Client: The target is a PAS domain S-box-containing protein from Rhodococcus, with this sequence: MTGPSRGLSPEEYRHLLSRNPIAMMVHDQNSRLLEANQACAHLLGYSLTEILRLDARDLVHPDDHVERDRETDALMSGAVDSVSASARKLLRKDGETLWVQASKSVIRGDNFGKIMVFFDKSWTFEVWREGETRA

The starting minibinder is: SREEFRERVEREAEGNFDEIKAALAREFPGATEEEIRALAHLAIDLMVAIAVRRYVRTGEEQTFEELMEIALDLLR

Consultant: Every structure and outcome here is computed, with each effect judged from a modelled interface rather than a lab measurement.

Client: What happens if the binder takes glutamate 34 to isoleucine, glutamate 35 to glycine, leucine 42 to asparagine and leucine 74 to phenylalanine?

Consultant: The calculation strongly disfavors it, so the start remains the reference. In the starting binder's second helix, Glu34 forms a salt bridge with target Arg108, Glu35 hydrogen-bonds to target Tyr13 and the Leu8 backbone, and Leu42 rests on target Met116. Third-helix Leu74 touches target Pro21. The new design has no reliable placement, and any of these changes could be responsible.

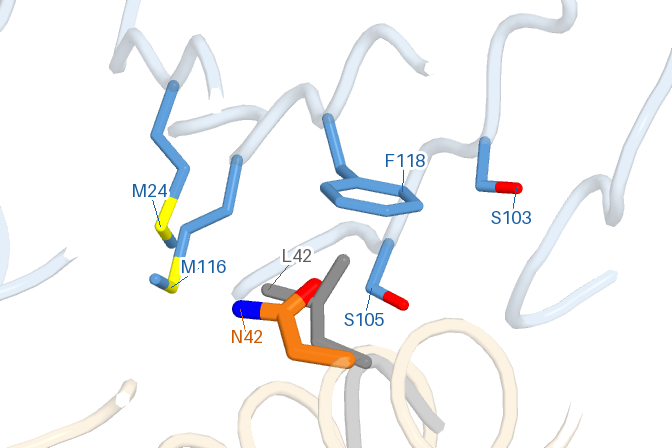
Leucine 42 to asparagine, overlaid on the reference pose near target Met116 and Phe118, with the old side chain gray, the new one orange and target residues blue. In every panel, a dashed line is a polar contact in that particular model; only those that persist from model to model count as bonds in the text.

Client: What about glutamate 34 to aspartate, arginine 53 to glutamate and leucine 74 to phenylalanine?

Consultant: Predicted affinity is much lower, with no dependable pose. Binder Arg53 pairs with target Asp120 and hydrogen-bonds to Ser122, so reversing its charge could turn attraction into repulsion. The other substitutions are chemically milder, but cannot be cleared.

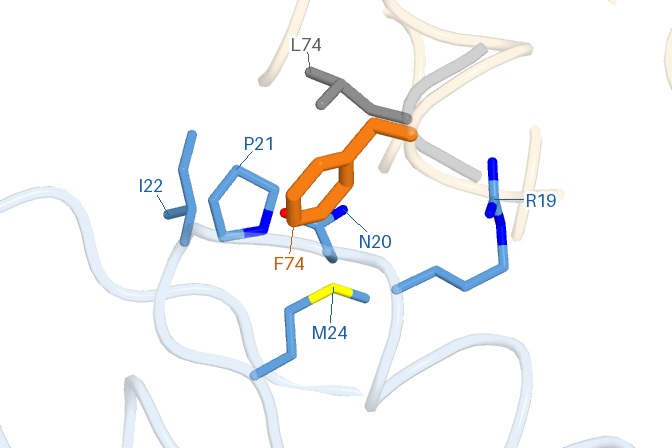
Leucine 74 to phenylalanine, overlaid on the reference pose near target Asn20 and Pro21.

Client: And arginine 2 to tyrosine, glutamate 34 to arginine and aspartate 45 to proline?

Consultant: This underperforms badly in silico and finds no settled position. Binder Arg2 only grazes the target, but Arg34 would face a like charge in target Arg108. Proline removes binder Asp45's hydrogen bond to target Ser103 and may distort the second helix.

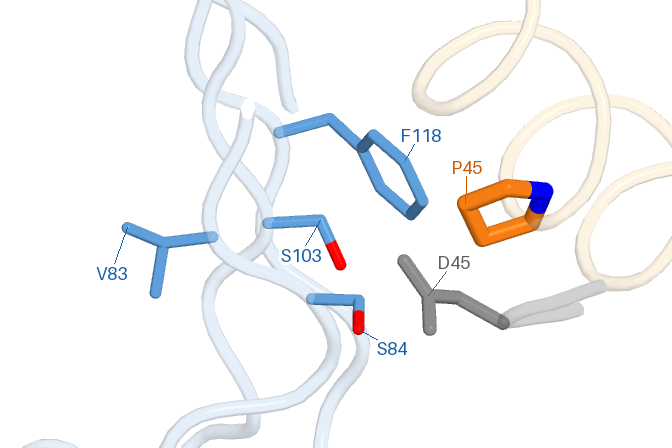
Aspartate 45 to proline, beside target Ser84, Ser103 and Phe118.

Client: How about glutamate 3 to proline, glutamate 34 to aspartate, methionine 68 to leucine and leucine 74 to tyrosine?

Consultant: These are expected to enhance affinity, and the design becomes the reference. The shorter Asp34 keeps the salt bridge to target Arg108, adds a hydrogen bond to its backbone and touches Ile107. Binder Tyr74 still meets target Pro21, while positions 3 and 68 make no consistent contact. The binder also shifts, moving its Leu42 from target Met116 toward Asn20 and Ile22. Asp34 is a plausible contributor, though its effect is not isolated.

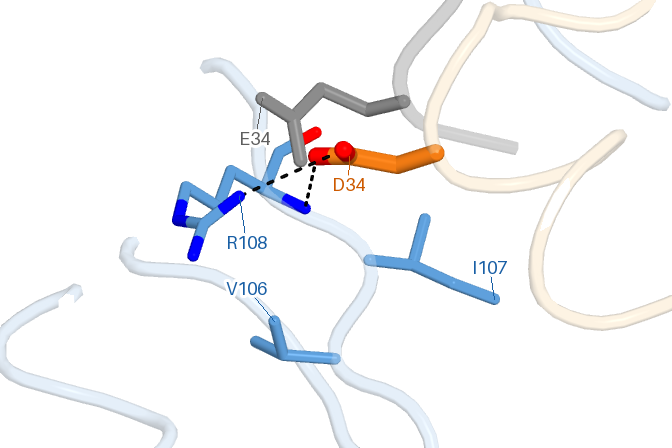
Glutamate 34 to aspartate, beside target Ile107 and Arg108.

Client: What do threonine 32 to serine, glutamate 35 to methionine and leucine 75 to arginine do?

Consultant: They are predicted to diminish binding sharply, leaving the pose uncertain. Binder Thr32, in a loop, only brushes the target. Methionine cannot reproduce Glu35's hydrogen bonds, and Arg75 puts a charge where leucine lies against target Leu16. Either could be costly.

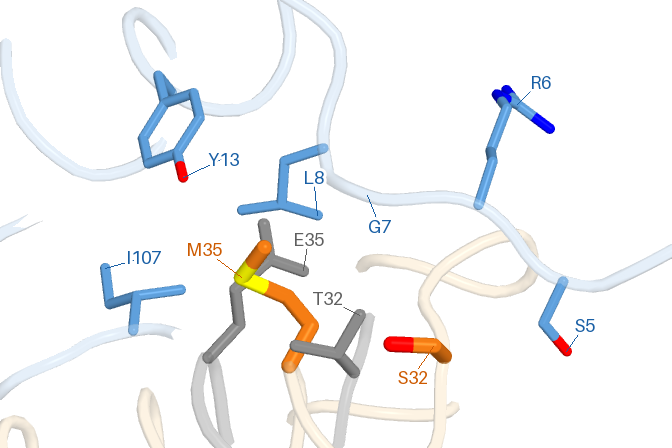
Glutamate 35 to methionine and threonine 32 to serine, near target Gly7, Leu8 and Tyr13.

Client: Suppose we take glutamate 35 to alanine, alanine 38 to asparagine and tyrosine 74 to histidine?

Consultant: Predicted affinity is far lower, and no trustworthy complex emerges. Glu35's hydrogen bonding is removed again. Binder Ala38 sits against target Ile107 and Met116, where a larger polar group may fit poorly, and histidine offers target Pro21 a smaller ring.

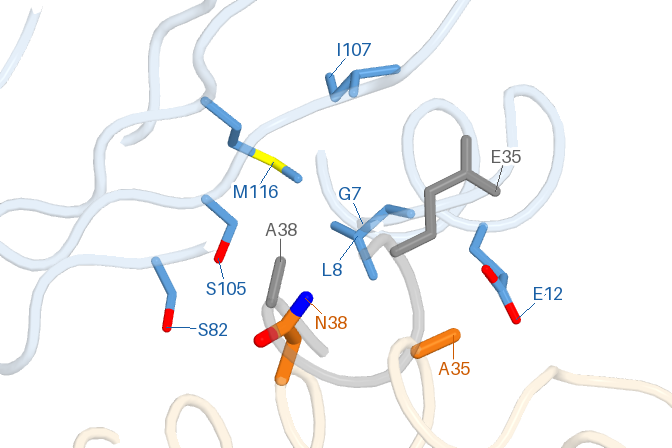
Glutamate 35 to alanine and alanine 38 to asparagine, near target Leu8, Ile107 and Met116.

Client: What of arginine 2 to glutamate, glutamate 35 to aspartate, alanine 38 to leucine and aspartate 45 to isoleucine?

Consultant: The combination is heavily disfavored by the calculation, with no clear docking. Binder Arg2 pairs with target Glu126 in the reference, and glutamate would oppose it. Asp35 may be too short to reach target Tyr13, while Leu38 may crowd target Ile107. Binder Asp45 has little contact left to lose.

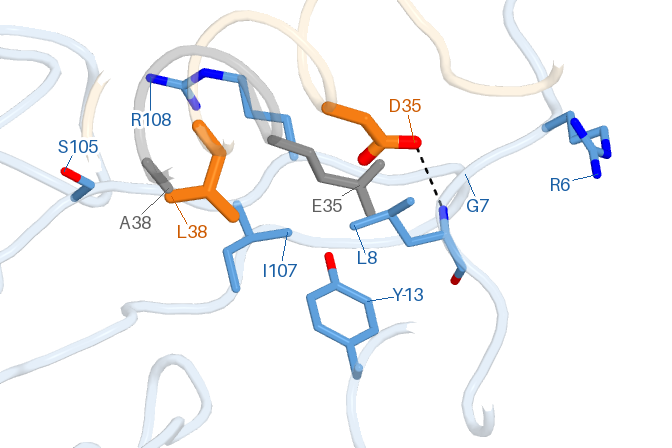
Glutamate 35 to aspartate and alanine 38 to leucine, near target Tyr13 and Ile107.

Client: And glutamate 35 to tyrosine, alanine 38 to arginine, leucine 39 to tyrosine and leucine 42 to alanine?

Consultant: This is expected to reduce affinity greatly, and the model cannot place it reliably. Bulky side chains arrive along one helix face, including where binder Leu39 meets target Leu16. Meanwhile, Ala42 gives up most of the side chain that covers target Ile22, Met24 and Phe118. Crowding and a cavity could both contribute.

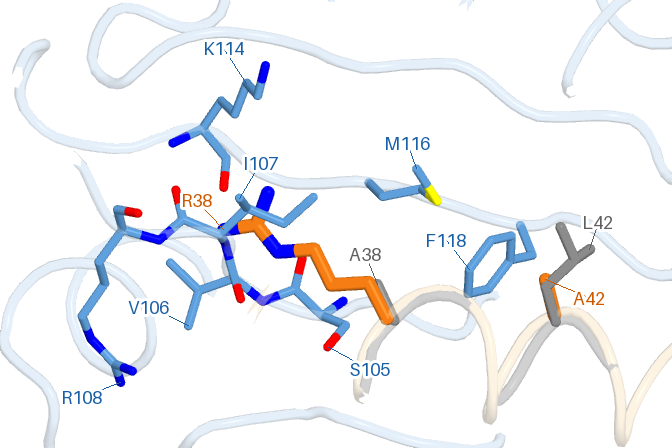
Alanine 38 to arginine and leucine 42 to alanine, overlaid on the reference pose near target Ile107, Met116 and Phe118.

Client: What about aspartate 34 to phenylalanine alone?

Consultant: It underperforms by a wide margin in silico, without a credible pose. A phenyl ring can form neither the salt bridge nor the backbone hydrogen bond to target Arg108. This single substitution suggests that the acidic anchor matters, although the ring's bulk may also hurt.

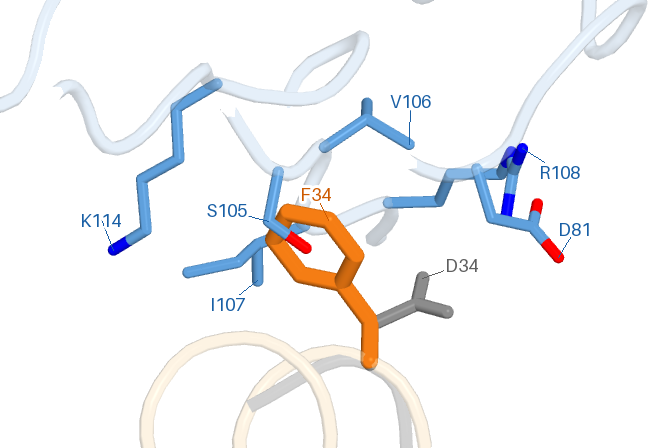
Aspartate 34 to phenylalanine, overlaid on the reference pose near target Ile107 and Arg108.

Client: And aspartate 45 to asparagine?

Consultant: The calculation favors it, making this the new reference. Binder Asp45 only skims target Ile22, Ser103 and Phe118, whereas Asn45 settles against Phe118. A neutral amide probably costs less to bury beside nonpolar residues than a charged carboxylate. The gain comes even though binder Arg6 loses its salt bridge to target Asp120.

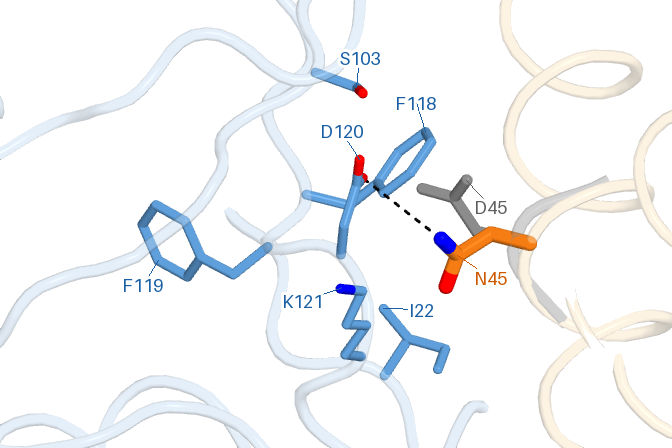
Aspartate 45 to asparagine, beside target Ile22, Ser103 and Phe118.

Client: How do arginine 6 to lysine, threonine 32 to valine, leucine 42 to tryptophan and tyrosine 74 to phenylalanine fare?

Consultant: Predicted affinity is much lower. Binder Trp42 keeps target Met24 and Phe118, reaches Leu16 and hydrogen-bonds to Asn20, but leaves Ile22. Binder Val32 touches target Arg6, and Phe74 stays on target Pro21 while losing Trp123 and gaining a backbone hydrogen bond to Arg19. Binder Lys6 has no lasting partner. These mixed changes do not clearly explain so large a drop.

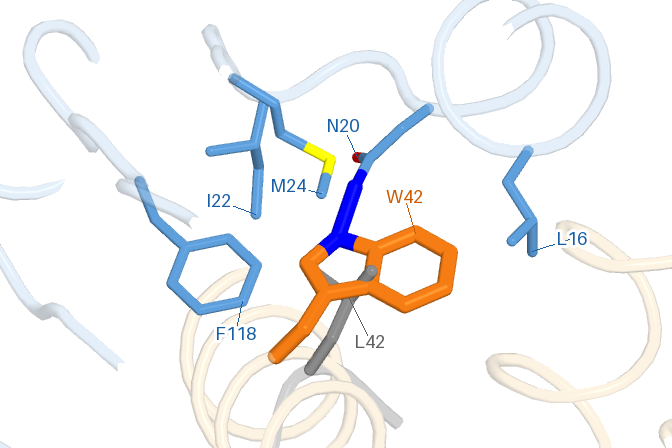
Leucine 42 to tryptophan, among target Leu16, Asn20, Ile22, Met24 and Phe118.

Client: What follows from aspartate 34 to asparagine, arginine 37 to glutamine, alanine 49 to glycine and arginine 53 to tyrosine?

Consultant: They are predicted to diminish binding severely, with no convincing pose. Neutral amides remove the salt bridges from binder Asp34 to target Arg108 and from binder Arg37 to target Asp81. Binder Ala49 and Arg53 both touch target Trp123, so that patch changes too, and glycine may loosen the helix.

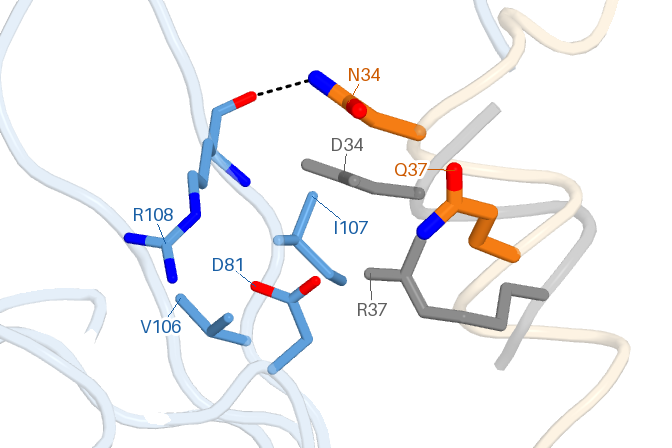
Aspartate 34 to asparagine and arginine 37 to glutamine, near target Asp81 and Arg108.

Client: What about glutamate 10 to arginine, alanine 49 to leucine and leucine 75 to isoleucine?

Consultant: This design outperforms the reference in silico and replaces it. In the binder's first helix, Arg10 reaches target Ala85, where glutamate has no regular contact. Leu49 exchanges alanine's contact with target Trp123 for Pro21 and Ile22, a good nonpolar match, and Ile75 stays on target Leu16. Binder Arg6 now lies against target Trp123, and Asn45 against target Ile22. This comparison cannot divide the credit.

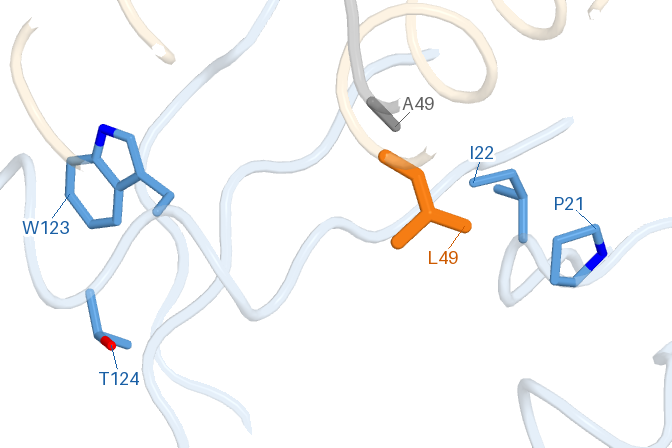
Alanine 49 to leucine, near target Pro21, Ile22 and Trp123.

Client: And leucine 42 to glutamine by itself?

Consultant: That is expected to reduce affinity substantially. Of leucine's target partners Ile22, Met24 and Phe118, glutamine keeps only Met24. The binder shifts, and its Arg10 leaves target Ala85. This hydrophobic patch appears to suit a polar amide poorly.

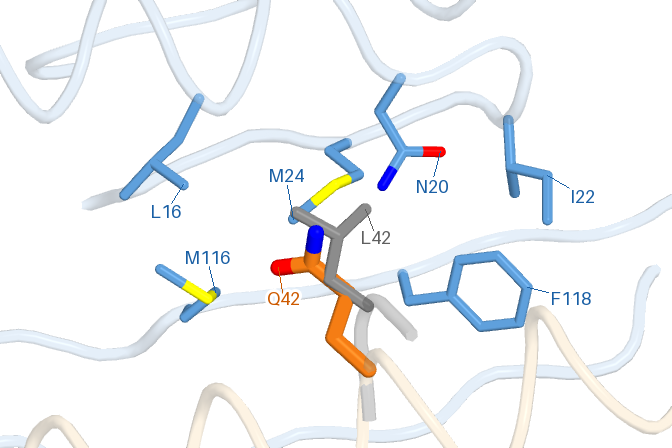
Leucine 42 to glutamine, among target Ile22, Met24 and Phe118.

Client: What about aspartate 18 to glycine, valine 52 to threonine and valine 56 to alanine?

Consultant: Predicted affinity is essentially unchanged, and the reference stays. None of these binder positions consistently touches the target before or after, which probably explains the tolerance. Binder Arg2 regains a salt bridge to target Glu126 without evident benefit.

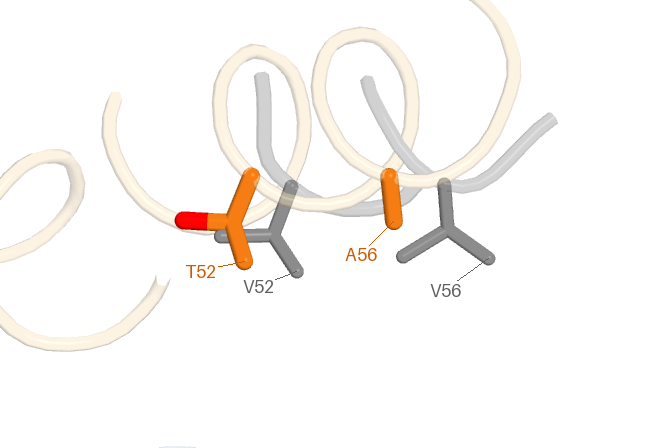
Valine 52 to threonine and valine 56 to alanine, with no target residue close enough to draw.

Client: What if arginine 10 goes back to glutamate?

Consultant: The calculation strongly disfavors the reversal. Glutamate hardly reaches target Ala85, so Arg10 matters in this design. That small contact scarcely explains the size of the effect; a negative charge near target Asp120 might contribute, but that is conjecture.

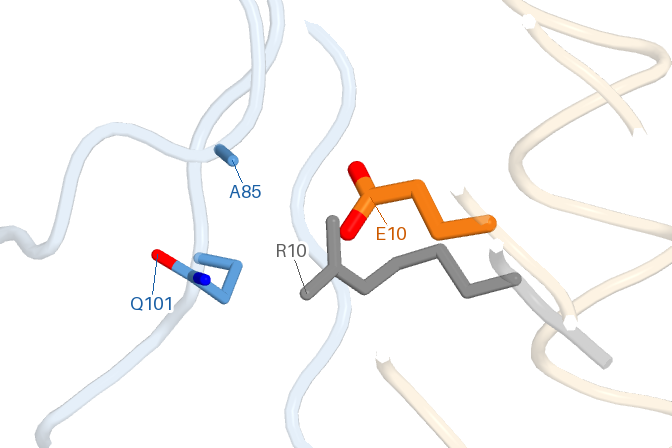
Arginine 10 to glutamate, near target Ala85 and Gln101.

Client: And proline 3 back to glutamate?

Consultant: It performs about the same in silico, so proline stays. Binder Pro3 touches target Glu126, while glutamate has no stable contact. That peripheral interaction seems dispensable.

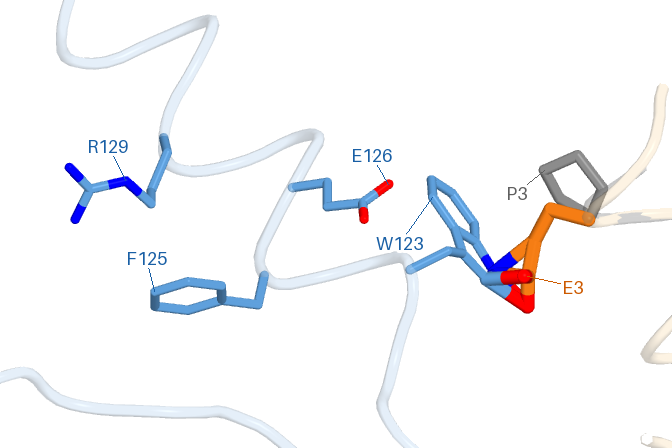
Proline 3 to glutamate, near target Trp123 and Glu126.

Client: How does leucine 42 to arginine fare?

Consultant: Predicted affinity is far lower, and the pose becomes unreliable. Arginine would push a long, charged side chain among target Ile22, Met24 and Phe118. Together with the glutamine result, this points to a need for nonpolar character.

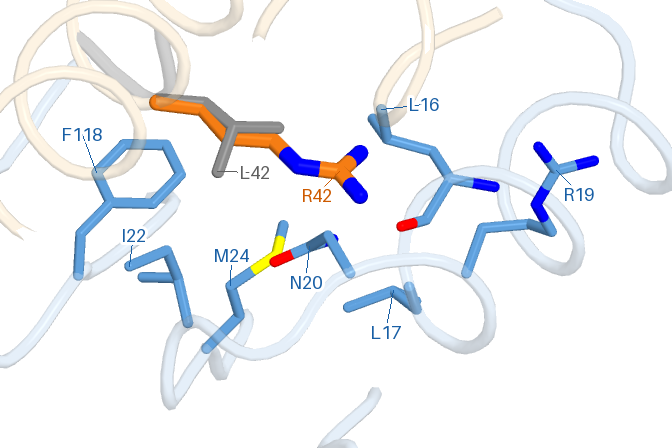
Leucine 42 to arginine, overlaid on the reference pose near target Ile22, Met24 and Phe118.

Client: What about arginine 10 to glutamate, aspartate 34 to alanine and valine 48 to serine?

Consultant: The design underperforms greatly in silico, with no secure placement. It repeats the costly change at position 10 and removes Asp34's bonds to target Arg108. Binder Val48 only grazes target Asp120, and its role remains unresolved.

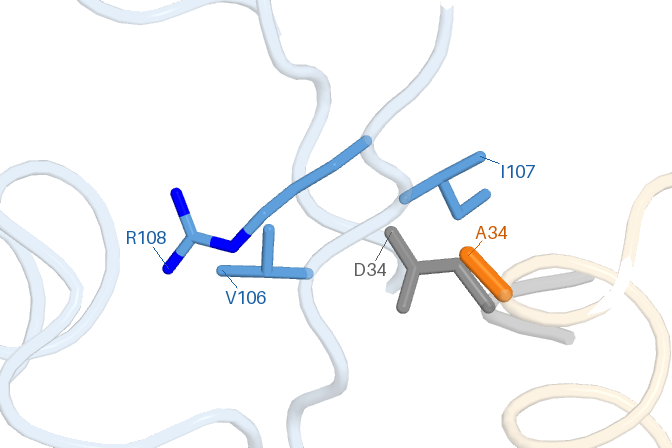
Aspartate 34 to alanine, beside target Ile107 and Arg108.

Client: Which design is best overall?

Consultant: The one that introduces Arg10, Leu49 and Ile75, carrying forward Pro3, Asp34, Asn45, Leu68 and Tyr74. It far outperforms the start in silico, with a confidently modelled interface.

Its sequence is: SRPEFRERVRREAEGNFDEIKAALAREFPGATEDEIRALAHLAINLMVLIAVRRYVRTGEEQTFEELLEIALDYIR

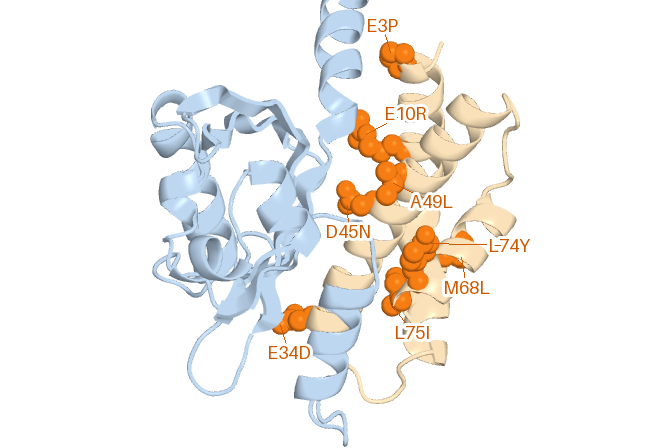
The whole final complex, with the target pale blue, the binder pale orange and side chains that differ from the start as orange spheres.

Client: So what does this target want from a binder?

Consultant: The predictions favor a second helix that combines hydrophobic contact with polar anchors. Single substitutions support leucine at binder position 42 against target Ile22, Met24 and Phe118, aspartate at 34 against target Arg108, and neutral asparagine at 45. They also support first-helix arginine at 10, beside target Ala85.

Evidence from combined substitutions is less certain. It favors keeping binder Glu35 for target Tyr13 and the Leu8 backbone, Arg37 for target Asp81, and a small residue at 38 against target Ile107. Binder Leu49 and Tyr74 cover the area around target Pro21, while Leu39 and Ile75 meet target Leu16.

Binder positions 3, 18, 52 and 56 appear tolerant. The predictions argue against polar or charged side chains at 42, an acid at 10 or 45, and giving up the carboxylates at 34 and 35.